Student: This site mixes exposed nonpolar loop residues with acidic, basic and amide side chains. How can a nanobody cover the greasy parts while accommodating the charges? The target is UPF0235 protein ENQ61_08520, from Chloroflexota.

Target sequence: MPPNRQFKITDARSGAAITVRVVPQSMRTEVAGLQEGLLKIRLVAPAVDLPDANQELVQFLASKLHIEAEAIEIVAGTNGRDKIVSIEGMTTAQVEQILLADAVE

Starting nanobody: QLQLVESGGGLVQAGGSLRLSCTASGSTDSMGWFRQGPGKEREFVASILISLNRLYYADSVKGRFTISRDNAKNTLYLQMNSLKSEDTAVYYCAAAAATRGENDEPHWGKGTRVTVSS

This is the structural model for those sequences.
Amino acid sequence: MPPNRQFKITDARSGAAITVRVVPQSMRTEVAGLQEGLLKIRLVAPAVDLPDANQELVQFLASKLHIEAEAIEIVAGTNGRDKIVSIEGMTTAQVEQILLADAVE
Amino acid sequence: QLQLVESGGGLVQAGGSLRLSCTASGSTDSMGWFRQGPGKEREFVASILISLNRLYYADSVKGRFTISRDNAKNTLYLQMNSLKSEDTAVYYCAAAAATRGENDEPHWGKGTRVTVSS
Repeated sequence: MPPNRQFKITDARSGAAITVRVVPQSMRTEVAGLQEGLLKIRLVAPAVDLPDANQELVQFLASKLHIEAEAIEIVAGTNGRDKIVSIEGMTTAQVEQILLADAVE
Repeated sequence: QLQLVESGGGLVQAGGSLRLSCTASGSTDSMGWFRQGPGKEREFVASILISLNRLYYADSVKGRFTISRDNAKNTLYLQMNSLKSEDTAVYYCAAAAATRGENDEPHWGKGTRVTVSS
């Protein structure tokens, strides 16, 4: 059976890679459902291209996945709304299950 | 129900300073200041993400405004220095409650008016 993935997530050599769509200027840092097949994440940061916004995203994902922040890296789209994030030490199934369980809206 | 009470607004001459306060009735995940000037849409001013200890500012206020929080008083402050006429607005405090099991929408105060005269 084909993988039943709700958003863009791919296997990587030592974990998973996800593509997230960042929504800045929010009141919460949270998973906010899907948009155009991408996982939508709200950030409190005022803009998507700030180093502090990228640090907020990494810290948030580390907390939700219960892994160290050093296991998470933004590998593409550092200055853009859509970012590719590498997550070491977890399978795509684990990442998808955890992140979709906490989605709001 | 989380409640937010702002204070500290008033009339001040350009170049002057004001300090706004916002007291929350309960624990928050984030707090921030927004403002709405005459004929304008509400815009972001500054915020604090409490869980990750991060501060954010709009470009238009960087270097002039400082956001801070007194944890013991559950109070957010906005120190506004070097005020300009374009800072004239109603300033609103906003917060996300720490307890998600209640209303998840942002909570807003009633606003406090700041008028900067030249």

Tutor: We can examine that one substitution at a time, comparing each with the working design, the best so far. All structures are computed, and the verdicts come from predicted interface scores, not from affinity measurements. Numbering runs sequentially along each chain, without an antibody scheme.

Student: We begin with R to W at position 100. The binder's arginine forms a salt bridge with target E30 but lies against the like-charged target R28. What happens?

Tutor: Predicted affinity falls, and the variant has no reliable pose. Losing the salt bridge may cost more than relieving the repulsion gains.

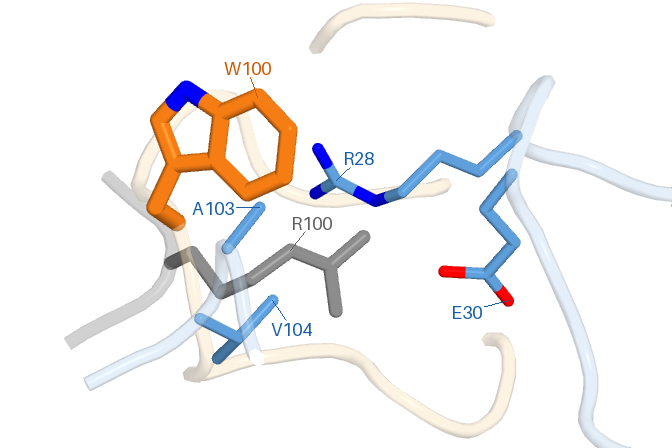
R to W at position 100 near target R28 and E30, with the old side chain gray, the new one orange and target residues blue. Dashes in these pictures mark polar contacts in a single prediction; the text counts only contacts that most of the models share.

Student: What about S to Y at position 47, where serine only grazes target V44?

Tutor: It ranks worse. The binder cannot be placed with confidence, so I can only suggest that the ring needs more room than is available.

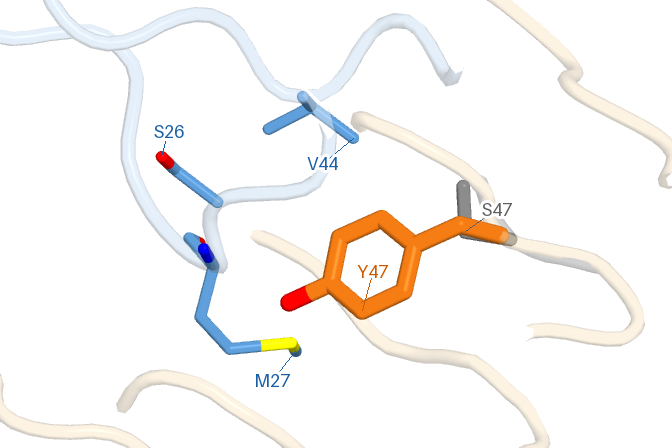
S to Y at position 47, laid onto the earlier pose, with target S26, M27 and V44.

Student: Binder L49 rests against target V44 and E56. How does L to Y at position 49 fare?

Tutor: It is predicted to impair binding. No dependable arrangement emerges; perhaps a long, rigid ring cannot fit where the branched leucine does.

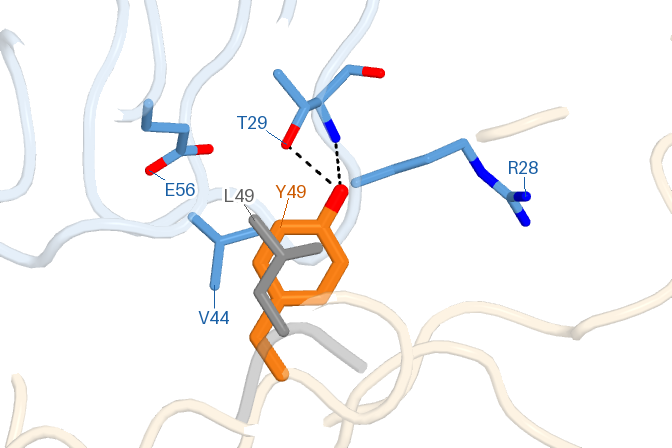
L to Y at position 49, with target R28, T29, V44 and E56.

Student: Next is Y to H at position 56. Tyrosine contacts target V44, A45, P46, D52 and E56, hydrogen-bonding to E56 and the D52 backbone.

Tutor: Histidine is inferior by the score, and its placement is uncertain. A smaller, more polar ring probably covers the target's nonpolar V44 to P46 stretch poorly.

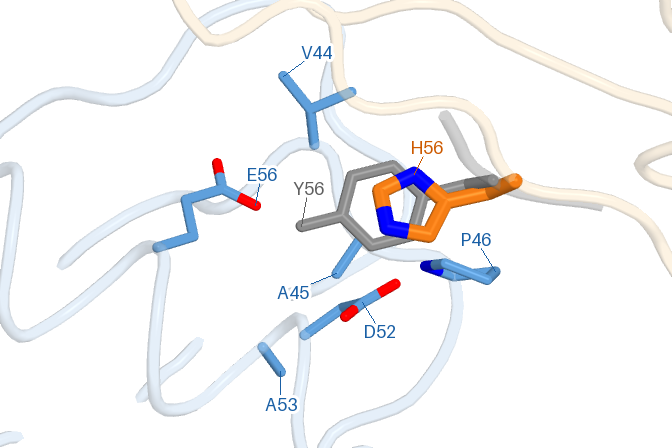
Y to H at position 56, with target V44, A45, P46, D52 and E56.

Student: And E to K at position 105? That glutamate has no persistent contact with the target.

Tutor: Predicted affinity rises, so K105 enters the working design. Lysine makes no lasting contact either, and binder D29 loses its salt bridge to target R28. The contacts do not explain this gain.

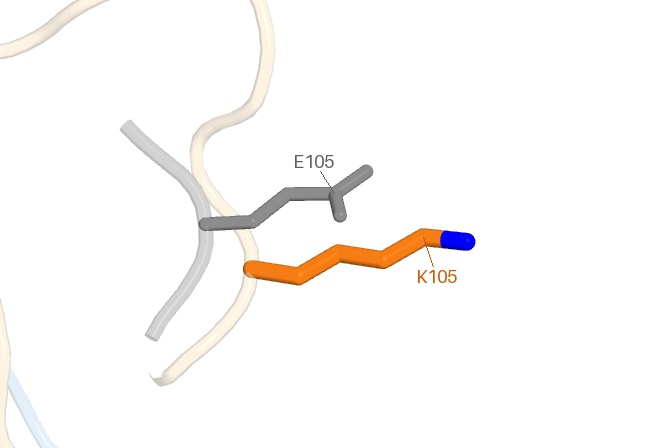
E to K at position 105, with no target residue near enough to draw.

Student: Binder P106 leans on target M27. What does P to M at position 106 do?

Tutor: The variant ranks worse and lacks a trustworthy pose. Proline restricts the backbone, which may hold this loop in shape against M27.

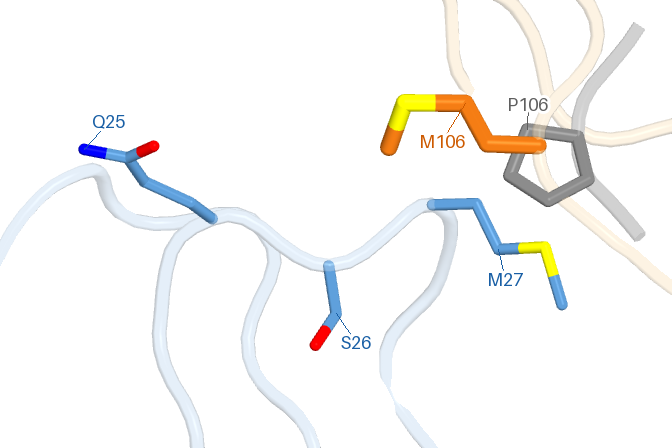
P to M at position 106, with target Q25, S26 and M27.

Student: How about T to V at position 99, where threonine just brushes target R28?

Tutor: The ranking is essentially unchanged, so T99 stays. Valine brushes R28 just as lightly, suggesting that the hydroxyl contributes little.

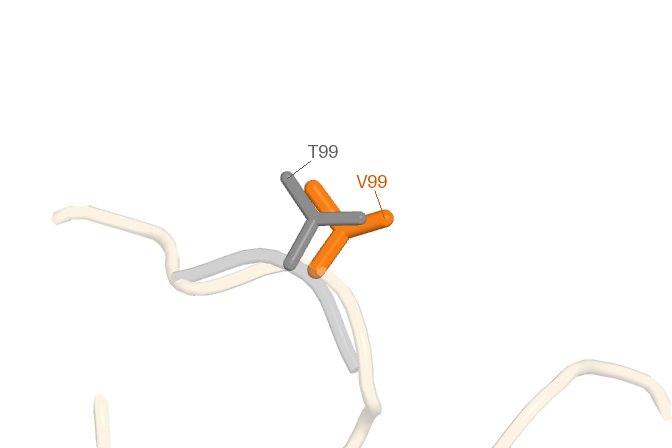
T to V at position 99, with no target residue close enough to show.

Student: Its neighbor A98 also scarcely reaches target R28. What comes of A to V at position 98?

Tutor: Predicted affinity holds about level, and A98 remains. The contact is still marginal, so the added methyl groups apparently find nothing useful to cover.

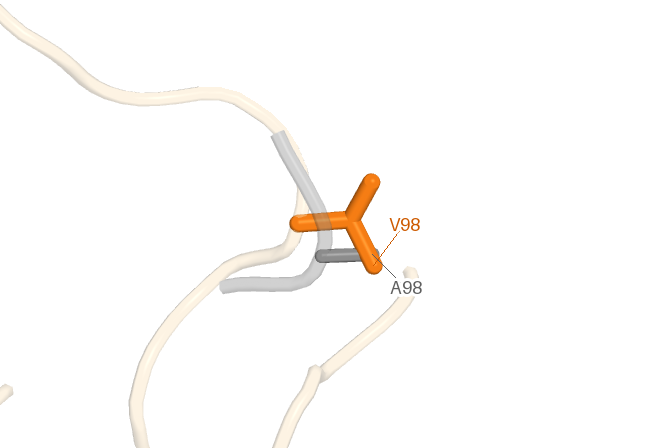
A to V at position 98, with no target residue in drawing range.

Student: The next step is R to G at position 54. Arginine lies along target D52, Q55 and E56, with a salt bridge to D52 and hydrogen bonds to Q55, Q59 and the D52 backbone.

Tutor: That is predicted to impair binding, and leaves the pose unresolved. Removing the side chain presumably uncovers this face of the target helix, and glycine may also loosen the binder's loop.

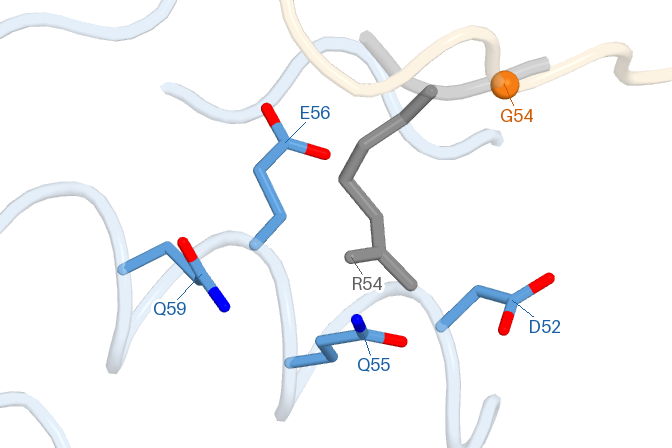
R to G at position 54, with target D52, Q55, E56 and Q59.

Student: What about R to L at position 100? Arginine still pairs with target E30, close to target R28.

Tutor: Predicted affinity falls sharply. There is no credible pose to inspect, but leucine's inability to pair with E30 is a plausible contributor.

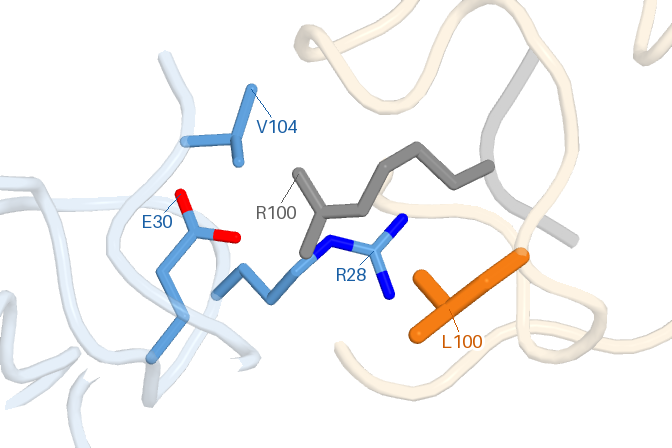
R to L at position 100, with target R28, E30 and V104.

Student: And R to S at position 100, putting a small polar group in place of that same partner for target E30?

Tutor: It ranks worse, again without a settled pose. Aromatic, aliphatic and small polar replacements all lose ground, which suggests that the long reach and positive charge matter.

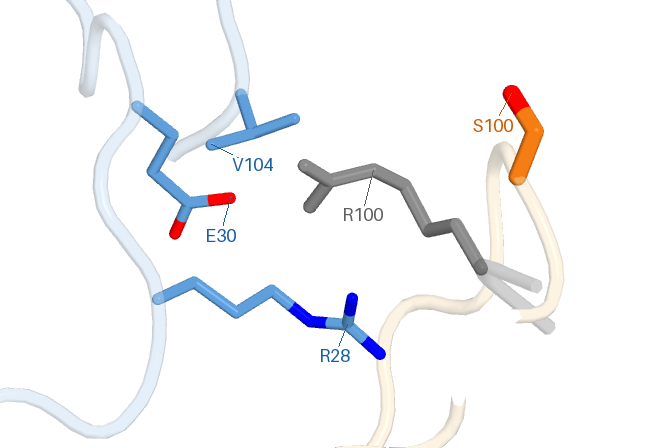
R to S at position 100, laid onto the earlier pose, with target R28, E30 and V104.

Student: Binder D29 now only skims target R28. How does D to Y at position 29 compare?

Tutor: It is superior by the score, and Y29 joins K105 in the working design. Tyrosine lies against target M27 and R28 and hydrogen-bonds to the backbone of target T29. These additions seem to outweigh binder L52 losing contact with target F60.

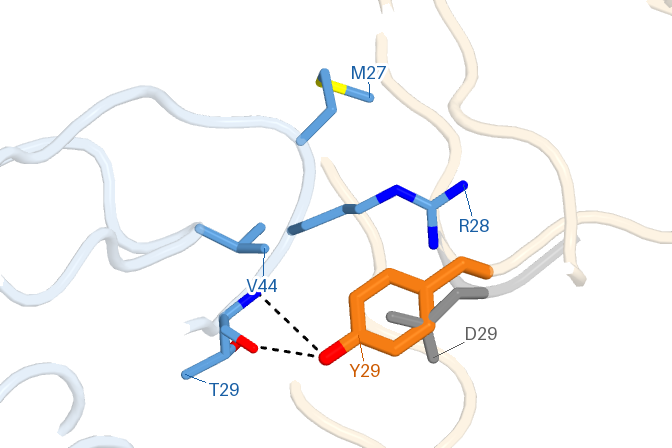
D to Y at position 29, with target M27, R28, T29 and V44.

Student: Next door, S30 touches target M27 and hydrogen-bonds to its backbone. What follows from S to I at position 30?

Tutor: The design ranks far worse, and no reliable complex is predicted. Isoleucine's side chain cannot form a hydrogen bond, and its branching may crowd the target loop. This step cannot separate those effects.

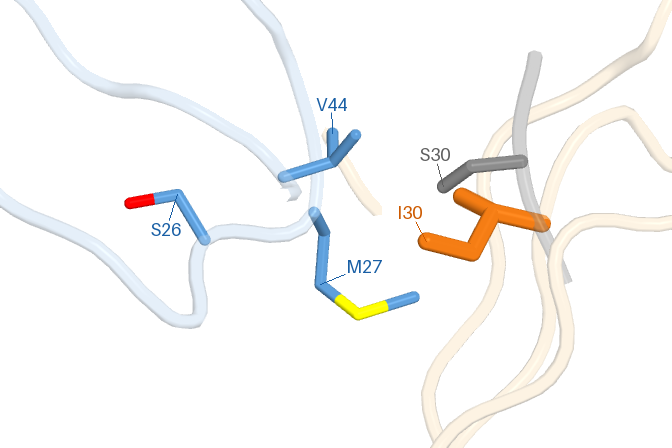
S to I at position 30, with target S26, M27 and V44.

Student: Consider Y to F at position 56. Tyrosine covers target V44, A45, P46 and D52, and hydrogen-bonds to E56 and the D52 backbone.

Tutor: The two are roughly tied, so Y56 stays. Phenylalanine keeps V44, A45 and P46 but loses the D52 contact and the hydrogen bonds. Binder F34 and A94 gain packing with target M27, and binder F44 with target Q25; binder Y29 loses it with M27, and binder R54 with target Q55 and E56. Given the histidine result, the hydrophobic ring seems more important than the hydroxyl, though these shifts may compensate.

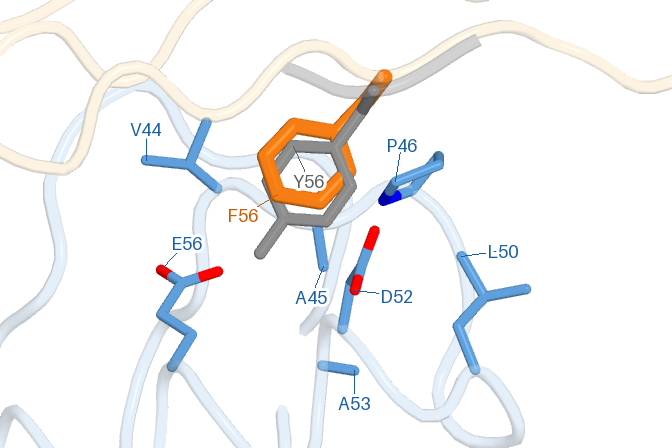
Y to F at position 56, with target V44, A45, P46, D52 and E56.

Student: What about R to I at position 54? Arginine has its salt bridge to target D52, hydrogen bonds to Q55 and Q59, and packing against Q55 and E56.

Tutor: Predicted affinity rises greatly, and I54 is carried forward. Isoleucine sits against target D52, Q55 and E56 without those polar bonds, while binder Y56 gains contact with target L50. Taken with glycine, this suggests that the position needs compact bulk more than charge. Even polar helix residues offer carbon surfaces to cover.

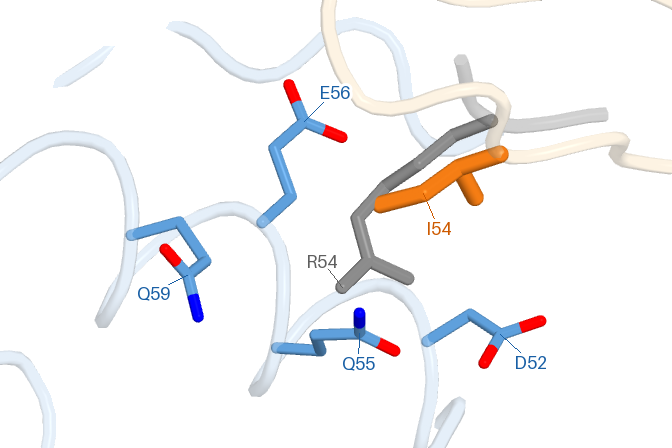
R to I at position 54, with target D52, Q55, E56 and Q59.

Student: Binder A95 makes only glancing contact with target M27. Does A to V at position 95 change anything?

Tutor: It ranks about the same and is not kept. Valine hardly reaches M27 either, so its extra bulk probably adds little to the interface.

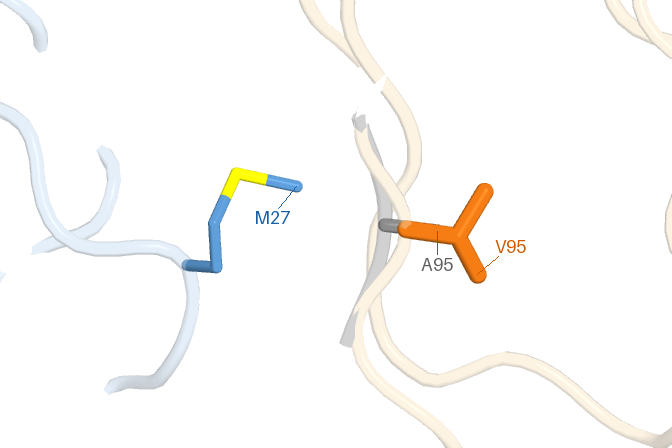
A to V at position 95, with target M27.

Student: And A to L at position 94, another alanine at the fringe of target M27?

Tutor: Predicted affinity barely moves, so the working design retains A94. Leucine does settle against M27, but the cost of accommodating it may cancel the benefit.

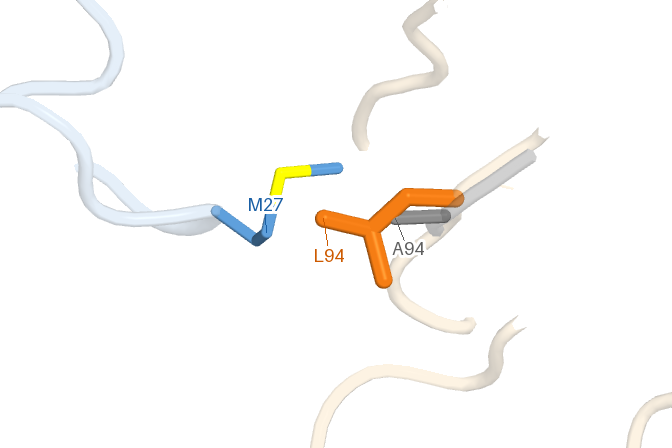
A to L at position 94, with target M27.

Student: What of A to Y at position 94, starting from that same faint contact with target M27?

Tutor: Tyrosine is inferior by the score. It finds no stable target contact, and binder S30 loses its packing against M27, although binder D104 no longer sits near the like-charged target E30. The ring may be large enough to disturb the fit around M27.

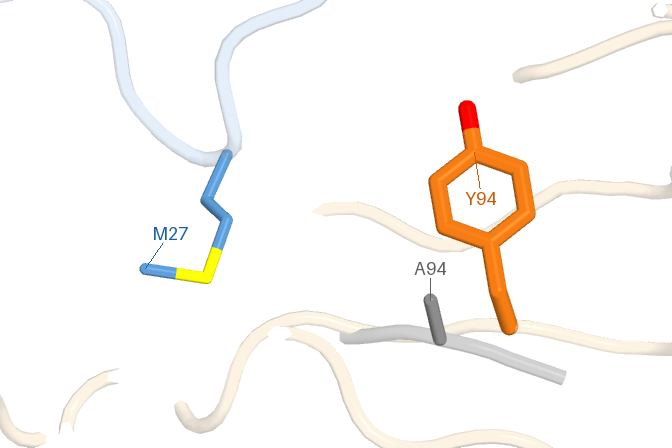
A to Y at position 94, with target M27.

Student: Which design comes out best overall?

Tutor: The one combining E to K at position 105, D to Y at position 29 and R to I at position 54. It ranks far better than the start, and its interface is predicted with confidence.

Final nanobody: QLQLVESGGGLVQAGGSLRLSCTASGSTYSMGWFRQGPGKEREFVASILISLNILYYADSVKGRFTISRDNAKNTLYLQMNSLKSEDTAVYYCAAAAATRGENDKPHWGKGTRVTVSS

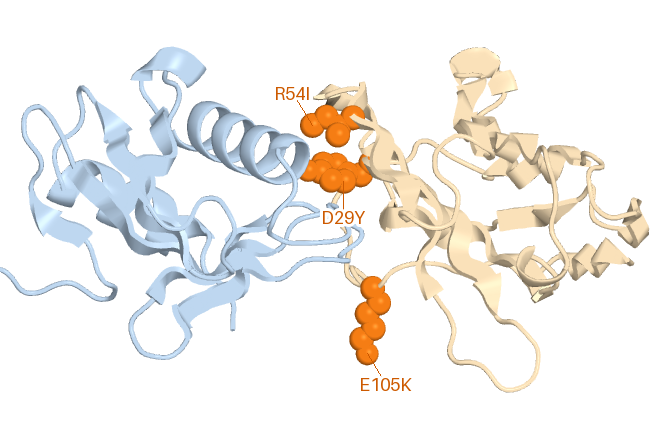
The final complex, with the target pale blue, the binder pale orange and side chains that differ from the start as orange spheres.

Student: So what does this target want from a binder?

Tutor: The predictions favor nonpolar coverage with a few well-placed polar partners. On one side, they favor a hydrophobic aromatic ring at binder position 56 over target V44 to P46, leucine at 49 beside it, and isoleucine at 54 against the helix. Along the target's M27 to E30 stretch, they favor tyrosine at binder position 29 and a small serine at 30, both bonding to backbone, with proline at 106 against M27 and arginine at 100. That arginine's salt bridge to E30 is not among the final contacts, so its role is uncertain. Lysine is preferred to glutamate at 105, for no visible reason.

Modest changes at binder positions 94, 95, 98 and 99 bring no predicted gain. The predictions argue against tyrosine at 47, 49 or 94, histidine at 56, glycine at 54 and methionine at 106, and most strongly against isoleucine at 30 or leucine at 100.